Interviewer: The target is a PhiE125 gp8 family phage protein from Alphaproteobacteria.

Target sequence: MHITRTPLSTDAPFILDDVKLHTRVSFDDDDEALAVMAWAAAREIEQHCALALMTQIITVTTSEWGRRVSLPIGPLDVAALDDHPITVQTREADGSLVSWPQDWFVDMGRFPVLYLPDRQFMDGKALVVSYPAGFGVTVEAIPEDLQLAIMDQAAAFYDQRGAEDGKQGLSLAASRIAARHRRVAVA

Starting minibinder: SPQARLLNRYGIPFSNYDEFREELERRGIDPDSPEGKEEIARMALRALRERGSEQAEEIVERIRRRL

Backbone model:
């Protein structure tokens, strides 16, 4: 499965002044470095949780698919569907994309699922699905615990900048918050 | 149809819309009338709730505004 994320804007999933307050950075001359760390924190959380913070277009390409396709990134942004409708296409032999001609629908939510109830056994075509995922177009649309996780992780990156043996991955606080937003493992 | 595409955009399969339309025809209700549109929204809400769809009420409100 191949996944791409296409941003709808350059707007950050954080407010720099809030990050500065959280990290207790009072000097403006570190603003660029702190913004870089906050972006890195946001991307780490997006990858760790398989989510989109600010709404973005997710394109999924897979050659292995059936009548039920778990979409990898959520939540599906229902508010964005007017401007960015879901597309369900197949890649033809000439590389062109053709709209799926039969019935389909998506169960919206944190873990969206595409259904293709009339799919029959068909040779070799890749499925290409495009959909909007995210909490919205403003930082305030992001759940408050994830906002805190971004700031805490940015602080961890900022404290470790220039260190050769700096920590990798999520801080303990960010990791605990991220666990609330990940898919529940089935025993 | 434009109604079918609208509903499908918000997670209602085309086959559900076909069933909604058949129900309205059986009752003699024009699907493009205000009564028909409200019945379509009500049937869409029921279908989403039966699937356990998250945000079913928000989804139908968006459909209503666009019907």
């Amino acid at each position: 499965m191949h996944i791409t994320r296409t941003p709808l804007s350059t707007d950050a999933p954080f407010i720099l002044d809030d990050v500065k307050l959280h990290t207790r950075v009072s000097f403006d001359d570190d603003d660029e470095a702190l913004a870089v760390m906050a972006w890195a924190a946001a991307r780490e959380i997006e990858q760790h949780c398989a989510l989109a913070l600010m709404t973005q277009i997710i394109t999924v390409t897979t050659s292995e698919w059936g009548r039920r396709v778990s979409l990898p990134i959520g939540p599906l942004d229902v508010a964005a569907l007017d401007d960015h409708p879901i597309t369900v296409q197949t890649r033809e032999a000439d590389g062109s994309l053709v709209s799926w001609p039969q019935d389909w629908f998506v169960d919206m939510g944190r873990f969206p699922v595409l259904y293709l109830p009339d799919r029959q056994f068909m040779d070799g075509k890749a499925l290409v699905v495009s959909y909007p995922a995210g909490f919205g177009v403003t930082v305030e649309a992001i759940p408050e615990d994830l906002q805190l996780a971004i700031m805490d992780q940015a602080a961890a990156f900022y404290d470790q900048r220039g260190a050769e043996d700096g920590k990798q991955g999520l801080s303990l606080a960010a990791s605990r918050i991220a666990a609330r937003h990940r898919r529940v493992a089935v025993a | 149809s434009p109604q079918a595409r609208l509903l499908n955009r918000y997670g209602i399969p085309f086959s559900n819309y076909d069933e909604f339309r058949e129900e309205l025809e059986r009752r003699g209700i024009d699907p493009d009338s205000p009564e028909g549109k409200e019945e379509i929204a009500r049937m869409a809400l029921r279908a989403l709730r039966e699937r356990g769809s998250e945000q079913a009420e928000e989804i139908v409100e968006r459909i209503r505004r666009r019907l």

Designer: All structures and binding outcomes here are computed, not measured.

Interviewer: What do the binder mutations Asp30→Pro and Ala41→Leu do together?

Designer: Predicted affinity falls, so the starting design remains the incumbent, the best so far. Neither loop position 30 nor position 41 in helix 3 steadily contacts the target, before or after. Elsewhere, target Asp82 switches its salt bridge from binder Arg9 to Arg62, while Arg9 hydrogen-bonds to its backbone. These contacts don't explain the decline.

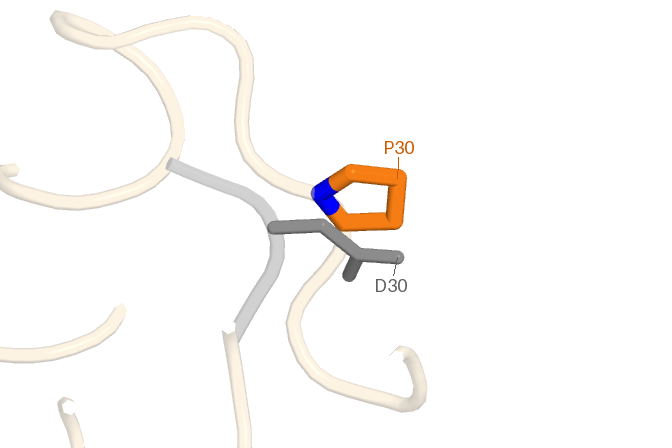
Asp30→Pro, with the old side chain gray and the new one orange; target residues, blue in close-ups, are too distant to appear here. Throughout, dashed lines are the polar contacts of just the one model drawn; some don't hold up in repeat predictions, and the text doesn't count them.

Interviewer: How about Glu54→Arg with Arg66→Gln?

Designer: That variant comes out far behind in the prediction, with no reliable placement on the target. Binder Glu54, in a loop, has no steady contact, but Arg66 in helix 4 rests against target Asp82 and forms a salt bridge. Neutral glutamine cannot keep that charge pairing, though either mutation could be responsible.

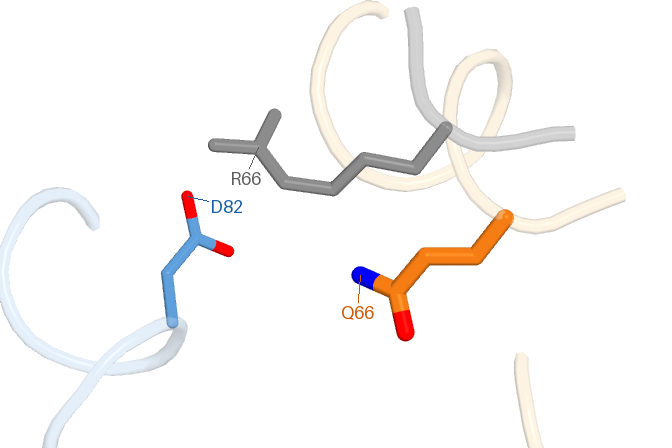
Arg66→Gln beside target Asp82.

Interviewer: And Asn8→Gln with Ala47→Val?

Designer: Predicted affinity rises, and both mutations enter the incumbent. In helix 1, Gln8 keeps asparagine's hydrogen bond to the backbone of target Trp104 and, being a carbon longer, also lies against that residue. Position 47 in helix 3 has no steady contact either way. The contacts around target Asp82 shift as in the first variant, so that shift alone seems an unlikely cause. The added packing may help, but I can't separate the two mutations.

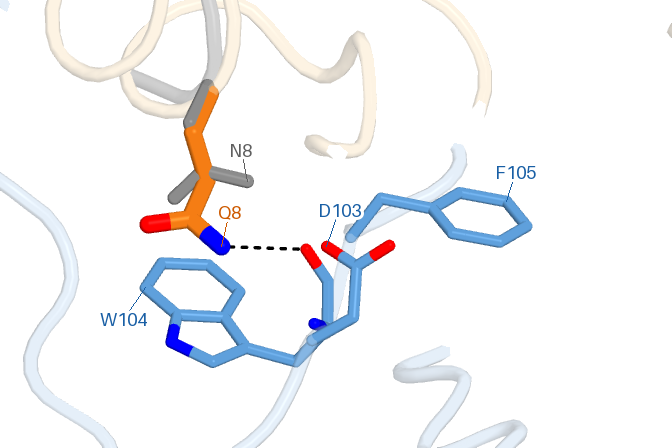
Asn8→Gln with target Asp103, Trp104 and Phe105.

Interviewer: What happens with Arg51→His?

Designer: It underperforms badly in silico and is dropped. Arg51, in binder helix 3, leans on target Phe105 and forms a salt bridge with Asp107. With histidine, no convincing complex emerges. That shorter, mostly neutral side chain probably cannot serve both partners.

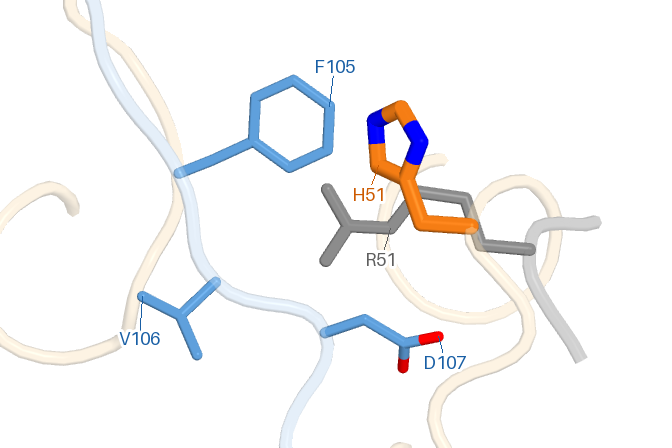
Arg51→His with target Phe105, Val106 and Asp107.

Interviewer: What does Pro13→Lys do?

Designer: Predicted affinity falls sharply, so proline stays. This binder loop residue sits against target Phe105, and the lysine variant has no dependable docking position. Proline's ring offers a compact nonpolar surface and restrains the backbone; flexible, charged lysine may sacrifice both.

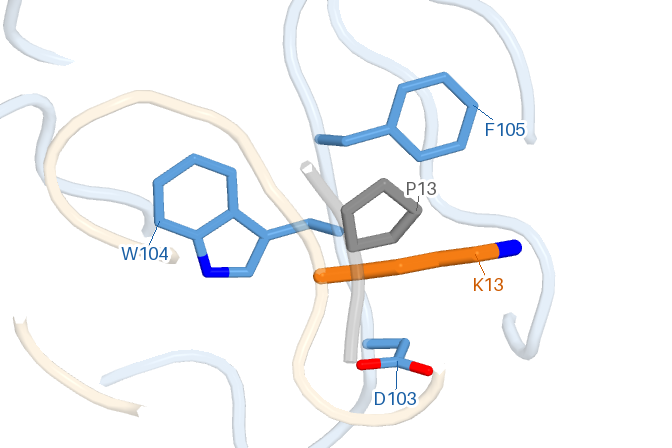
Pro13→Lys with target Asp103, Trp104 and Phe105.

Interviewer: And Pro13→Leu?

Designer: It also lands far behind the incumbent in the prediction, its placement uncertain. Leucine is nonpolar, so hydrophobicity alone seems insufficient to replace proline against target Phe105. The ring's shape or rigidity probably matters.

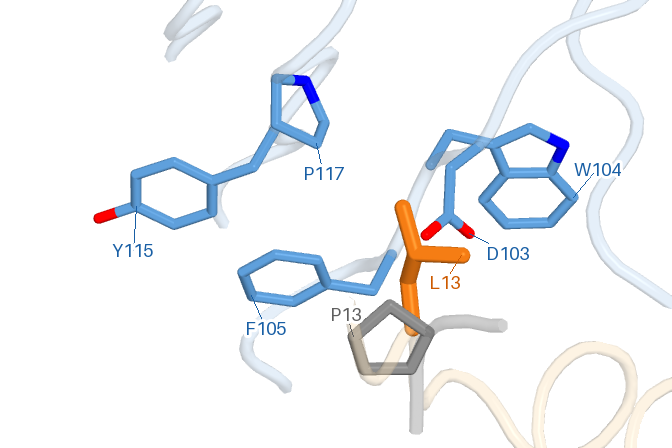
Pro13→Leu, overlaid on the earlier design's pose, with target Asp103, Trp104, Phe105, Tyr115 and Pro117.

Interviewer: How does Gly11→Ile fare?

Designer: There is a large drop in predicted affinity, and glycine stays. In the binder loop, Gly11 just grazes target Phe105, Val106 and Met108. The isoleucine variant has no trustworthy bound arrangement, perhaps because there is little room for a side chain.

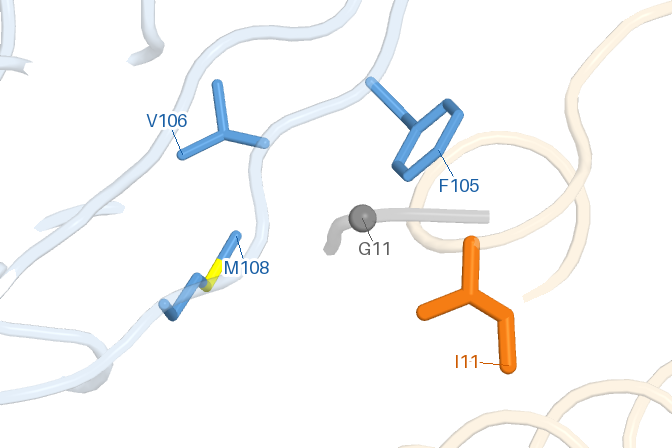
Gly11→Ile, overlaid on the earlier design's pose, with target Phe105, Val106 and Met108.

Interviewer: What about Gly11→Val?

Designer: It too heavily underperforms the incumbent in silico, without a clear binding geometry. Though smaller, valine also branches near the backbone. Both replacements could crowd the target or disfavor a loop conformation that glycine adopts easily.

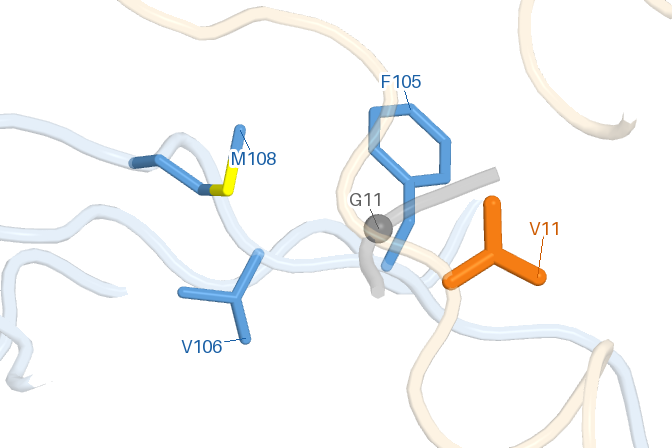
Gly11→Val with target Phe105, Val106 and Met108.

Interviewer: What comes of pairing Arg51→Ile with Arg66→Met?

Designer: Predicted affinity falls steeply, and neither is kept. The complex is too uncertain to read new contacts. In the incumbent, Arg66 only brushes target Asp82, whereas Arg51 engages target Phe105 and Asp107. That makes position 51 the likelier cause, although this pair doesn't isolate it.

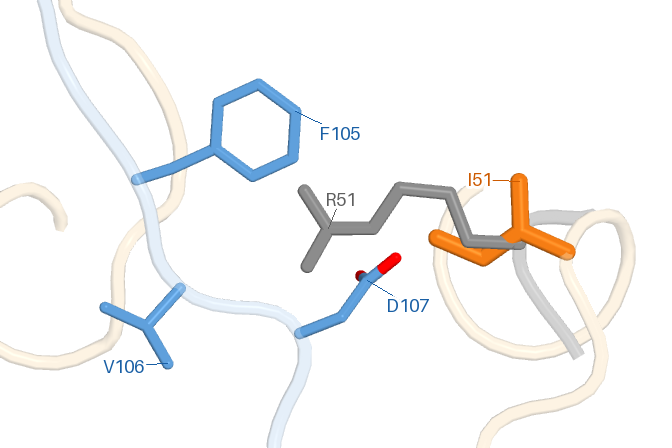
Arg51→Ile, overlaid on the earlier design's pose, with target Phe105, Val106 and Asp107.

Interviewer: And Arg51→Met alone?

Designer: The prediction puts it far behind, with no credible docking, so arginine stays. Methionine is long and could in principle cover target Phe105, but it lacks the flat, positively charged tip that suits neighboring Asp107.

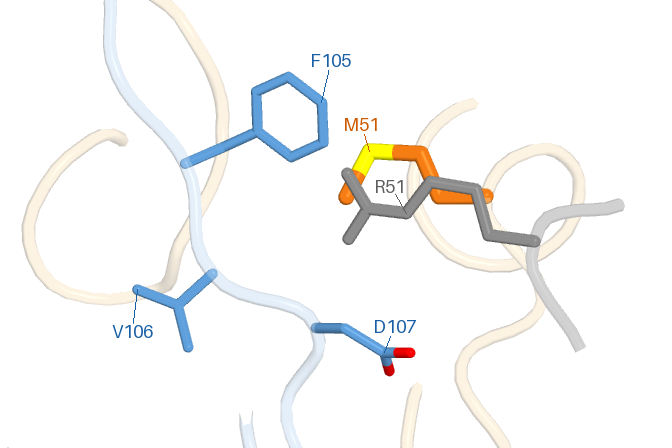
Arg51→Met with target Phe105, Val106 and Asp107.

Interviewer: What is the effect of Phe14→Arg?

Designer: This variant outperforms the incumbent in silico and replaces it. In binder helix 2, Phe14 rests against target Asp103 and hydrogen-bonds to it through its own backbone. Arginine keeps both contacts and adds hydrogen bonds to the backbone of target Pro101 and Gln102. A long hydrogen-bond donor plausibly suits this polar, acidic stretch better than an aromatic ring.

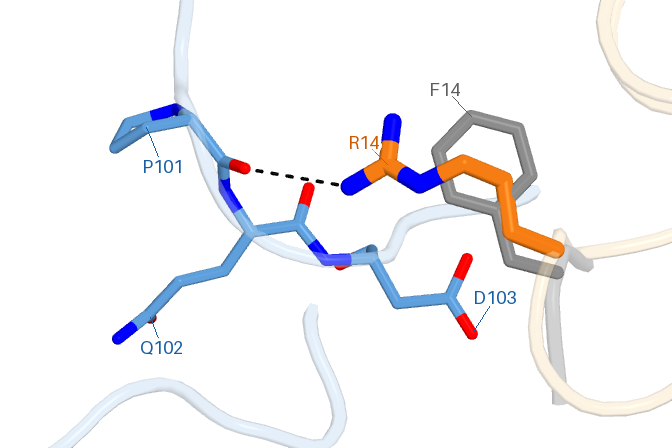
Phe14→Arg with target Pro101, Gln102 and Asp103.

Interviewer: How does Tyr10→Met turn out?

Designer: Predicted affinity plunges, so tyrosine is retained. From binder helix 1, Tyr10 nestles against target Leu81 and hydrogen-bonds to Asp82. Methionine has neither the ring nor the hydroxyl, which may be why the variant cannot be placed reliably.

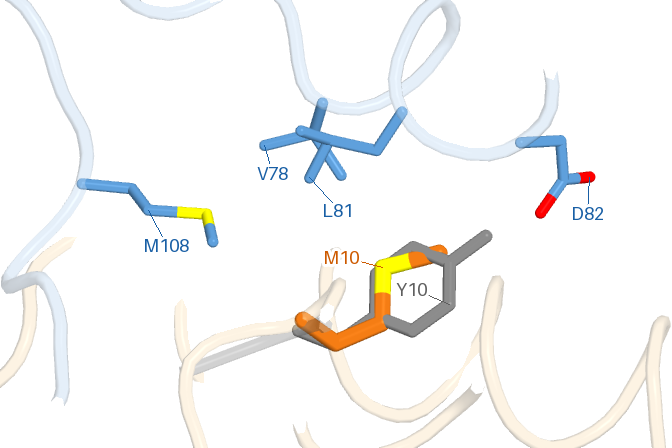
Tyr10→Met with target Val78, Leu81, Asp82 and Met108.

Interviewer: And Arg5→Glu?

Designer: It comes out ahead in the prediction and becomes the incumbent. Neither residue at this helix 1 position steadily touches the target. Elsewhere, binder Arg9 regains its salt bridge with target Asp82, while binder Arg51 trades its salt bridge with target Asp107 for packing. The benefit may be indirect, since glutamate often stabilizes the start of a helix, but the contacts don't settle it.

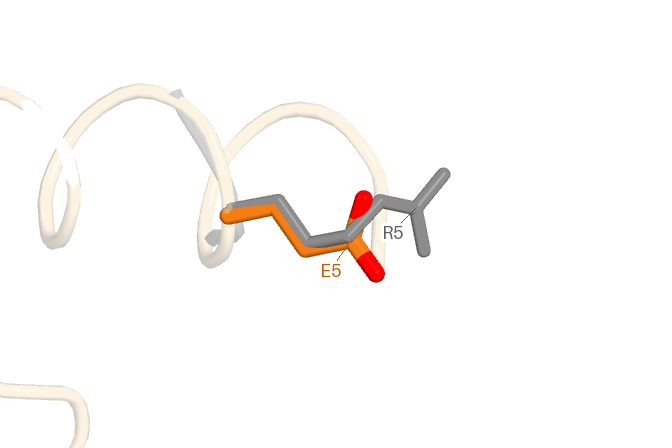
Arg5→Glu, with no target residue near enough to be drawn.

Interviewer: What does Arg51→Met do in this background?

Designer: Again it underperforms severely in silico and is discarded, with no well-defined complex. Here Arg51 lies against target Phe105 and Asp107 without a salt bridge, so losing that bridge cannot be the whole explanation. Arginine's reach, shape and overall charge may all contribute.

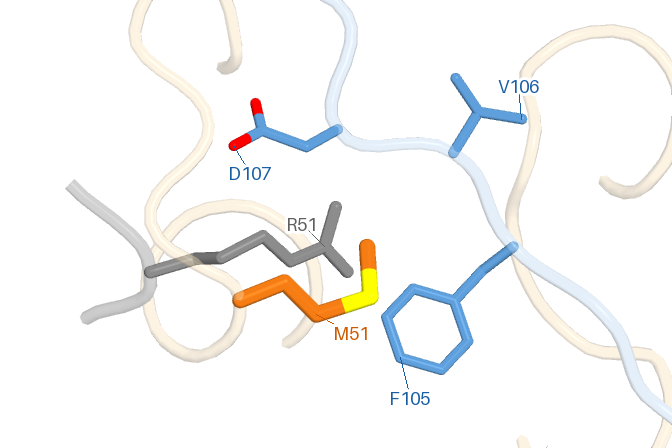
Arg51→Met beside target Phe105, Val106 and Asp107.

Interviewer: What about Gln55→Val?

Designer: Predicted affinity is essentially unchanged, so the incumbent stands. Gln55, in a binder loop, skims target Val78, Met108 and Gly109. Valine settles against Met108, and binder Glu58 gains contact with target Val78, but binder Arg51 loses its packing against target Asp107. The gains and the loss may cancel.

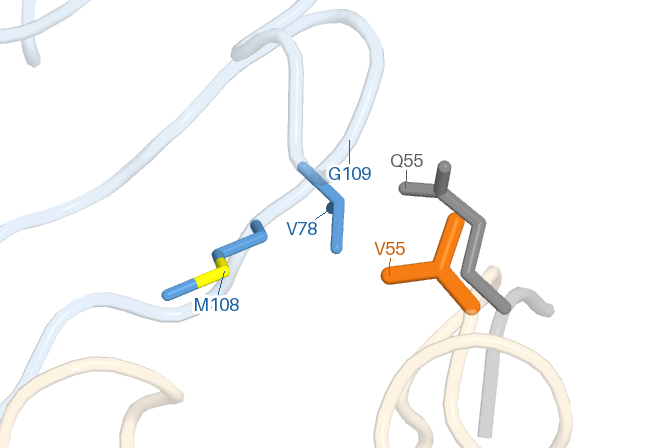
Gln55→Val with target Val78, Met108 and Gly109.

Interviewer: Which design is best overall?

Designer: The one carrying Arg5→Glu, Asn8→Gln, Phe14→Arg and Ala47→Val. It comes out far ahead of the start in the prediction, with a confidently modelled interface.

Final sequence: SPQAELLQRYGIPRSNYDEFREELERRGIDPDSPEGKEEIARMALRVLRERGSEQAEEIVERIRRRL

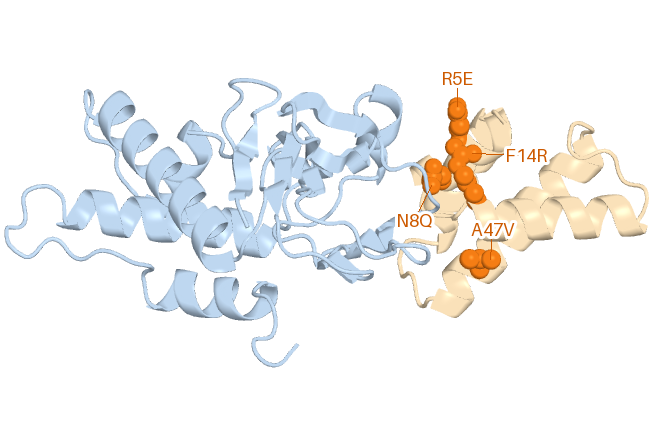
The final complex, with the target pale blue, the binder pale orange and side chains that differ from the start as orange spheres.

Interviewer: So what does this target want from a binder?

Designer: The predictions favor nonpolar packing bordered by partners for the target's aspartates. Binder Arg9 and Arg66 form salt bridges with target Asp82, while binder Tyr10 hydrogen-bonds to it and covers target Val78 and Leu81. Binder Ile59 meets target Val78 and Met108, and binder Arg62 meets target Ala79, though neither position is varied.

Along the target's Asp103 to Asp107 stretch, they favor binder Pro13 against Phe105 and binder Arg51 across Phe105 and Asp107. Binder Gln8, favored in combination with Val47, engages target Trp104. Binder Arg14 and Ser15 hydrogen-bond to target Asp103, although Arg14's extra hydrogen bonds do not persist in the final model. Away from the contacts, glutamate is preferred to arginine at binder position 5.

The predictions argue against branched side chains at Gly11 and against replacing Tyr10, Pro13 or Arg51 with merely hydrophobic residues. At these binder positions, shape and polar chemistry appear to matter more than nonpolar bulk.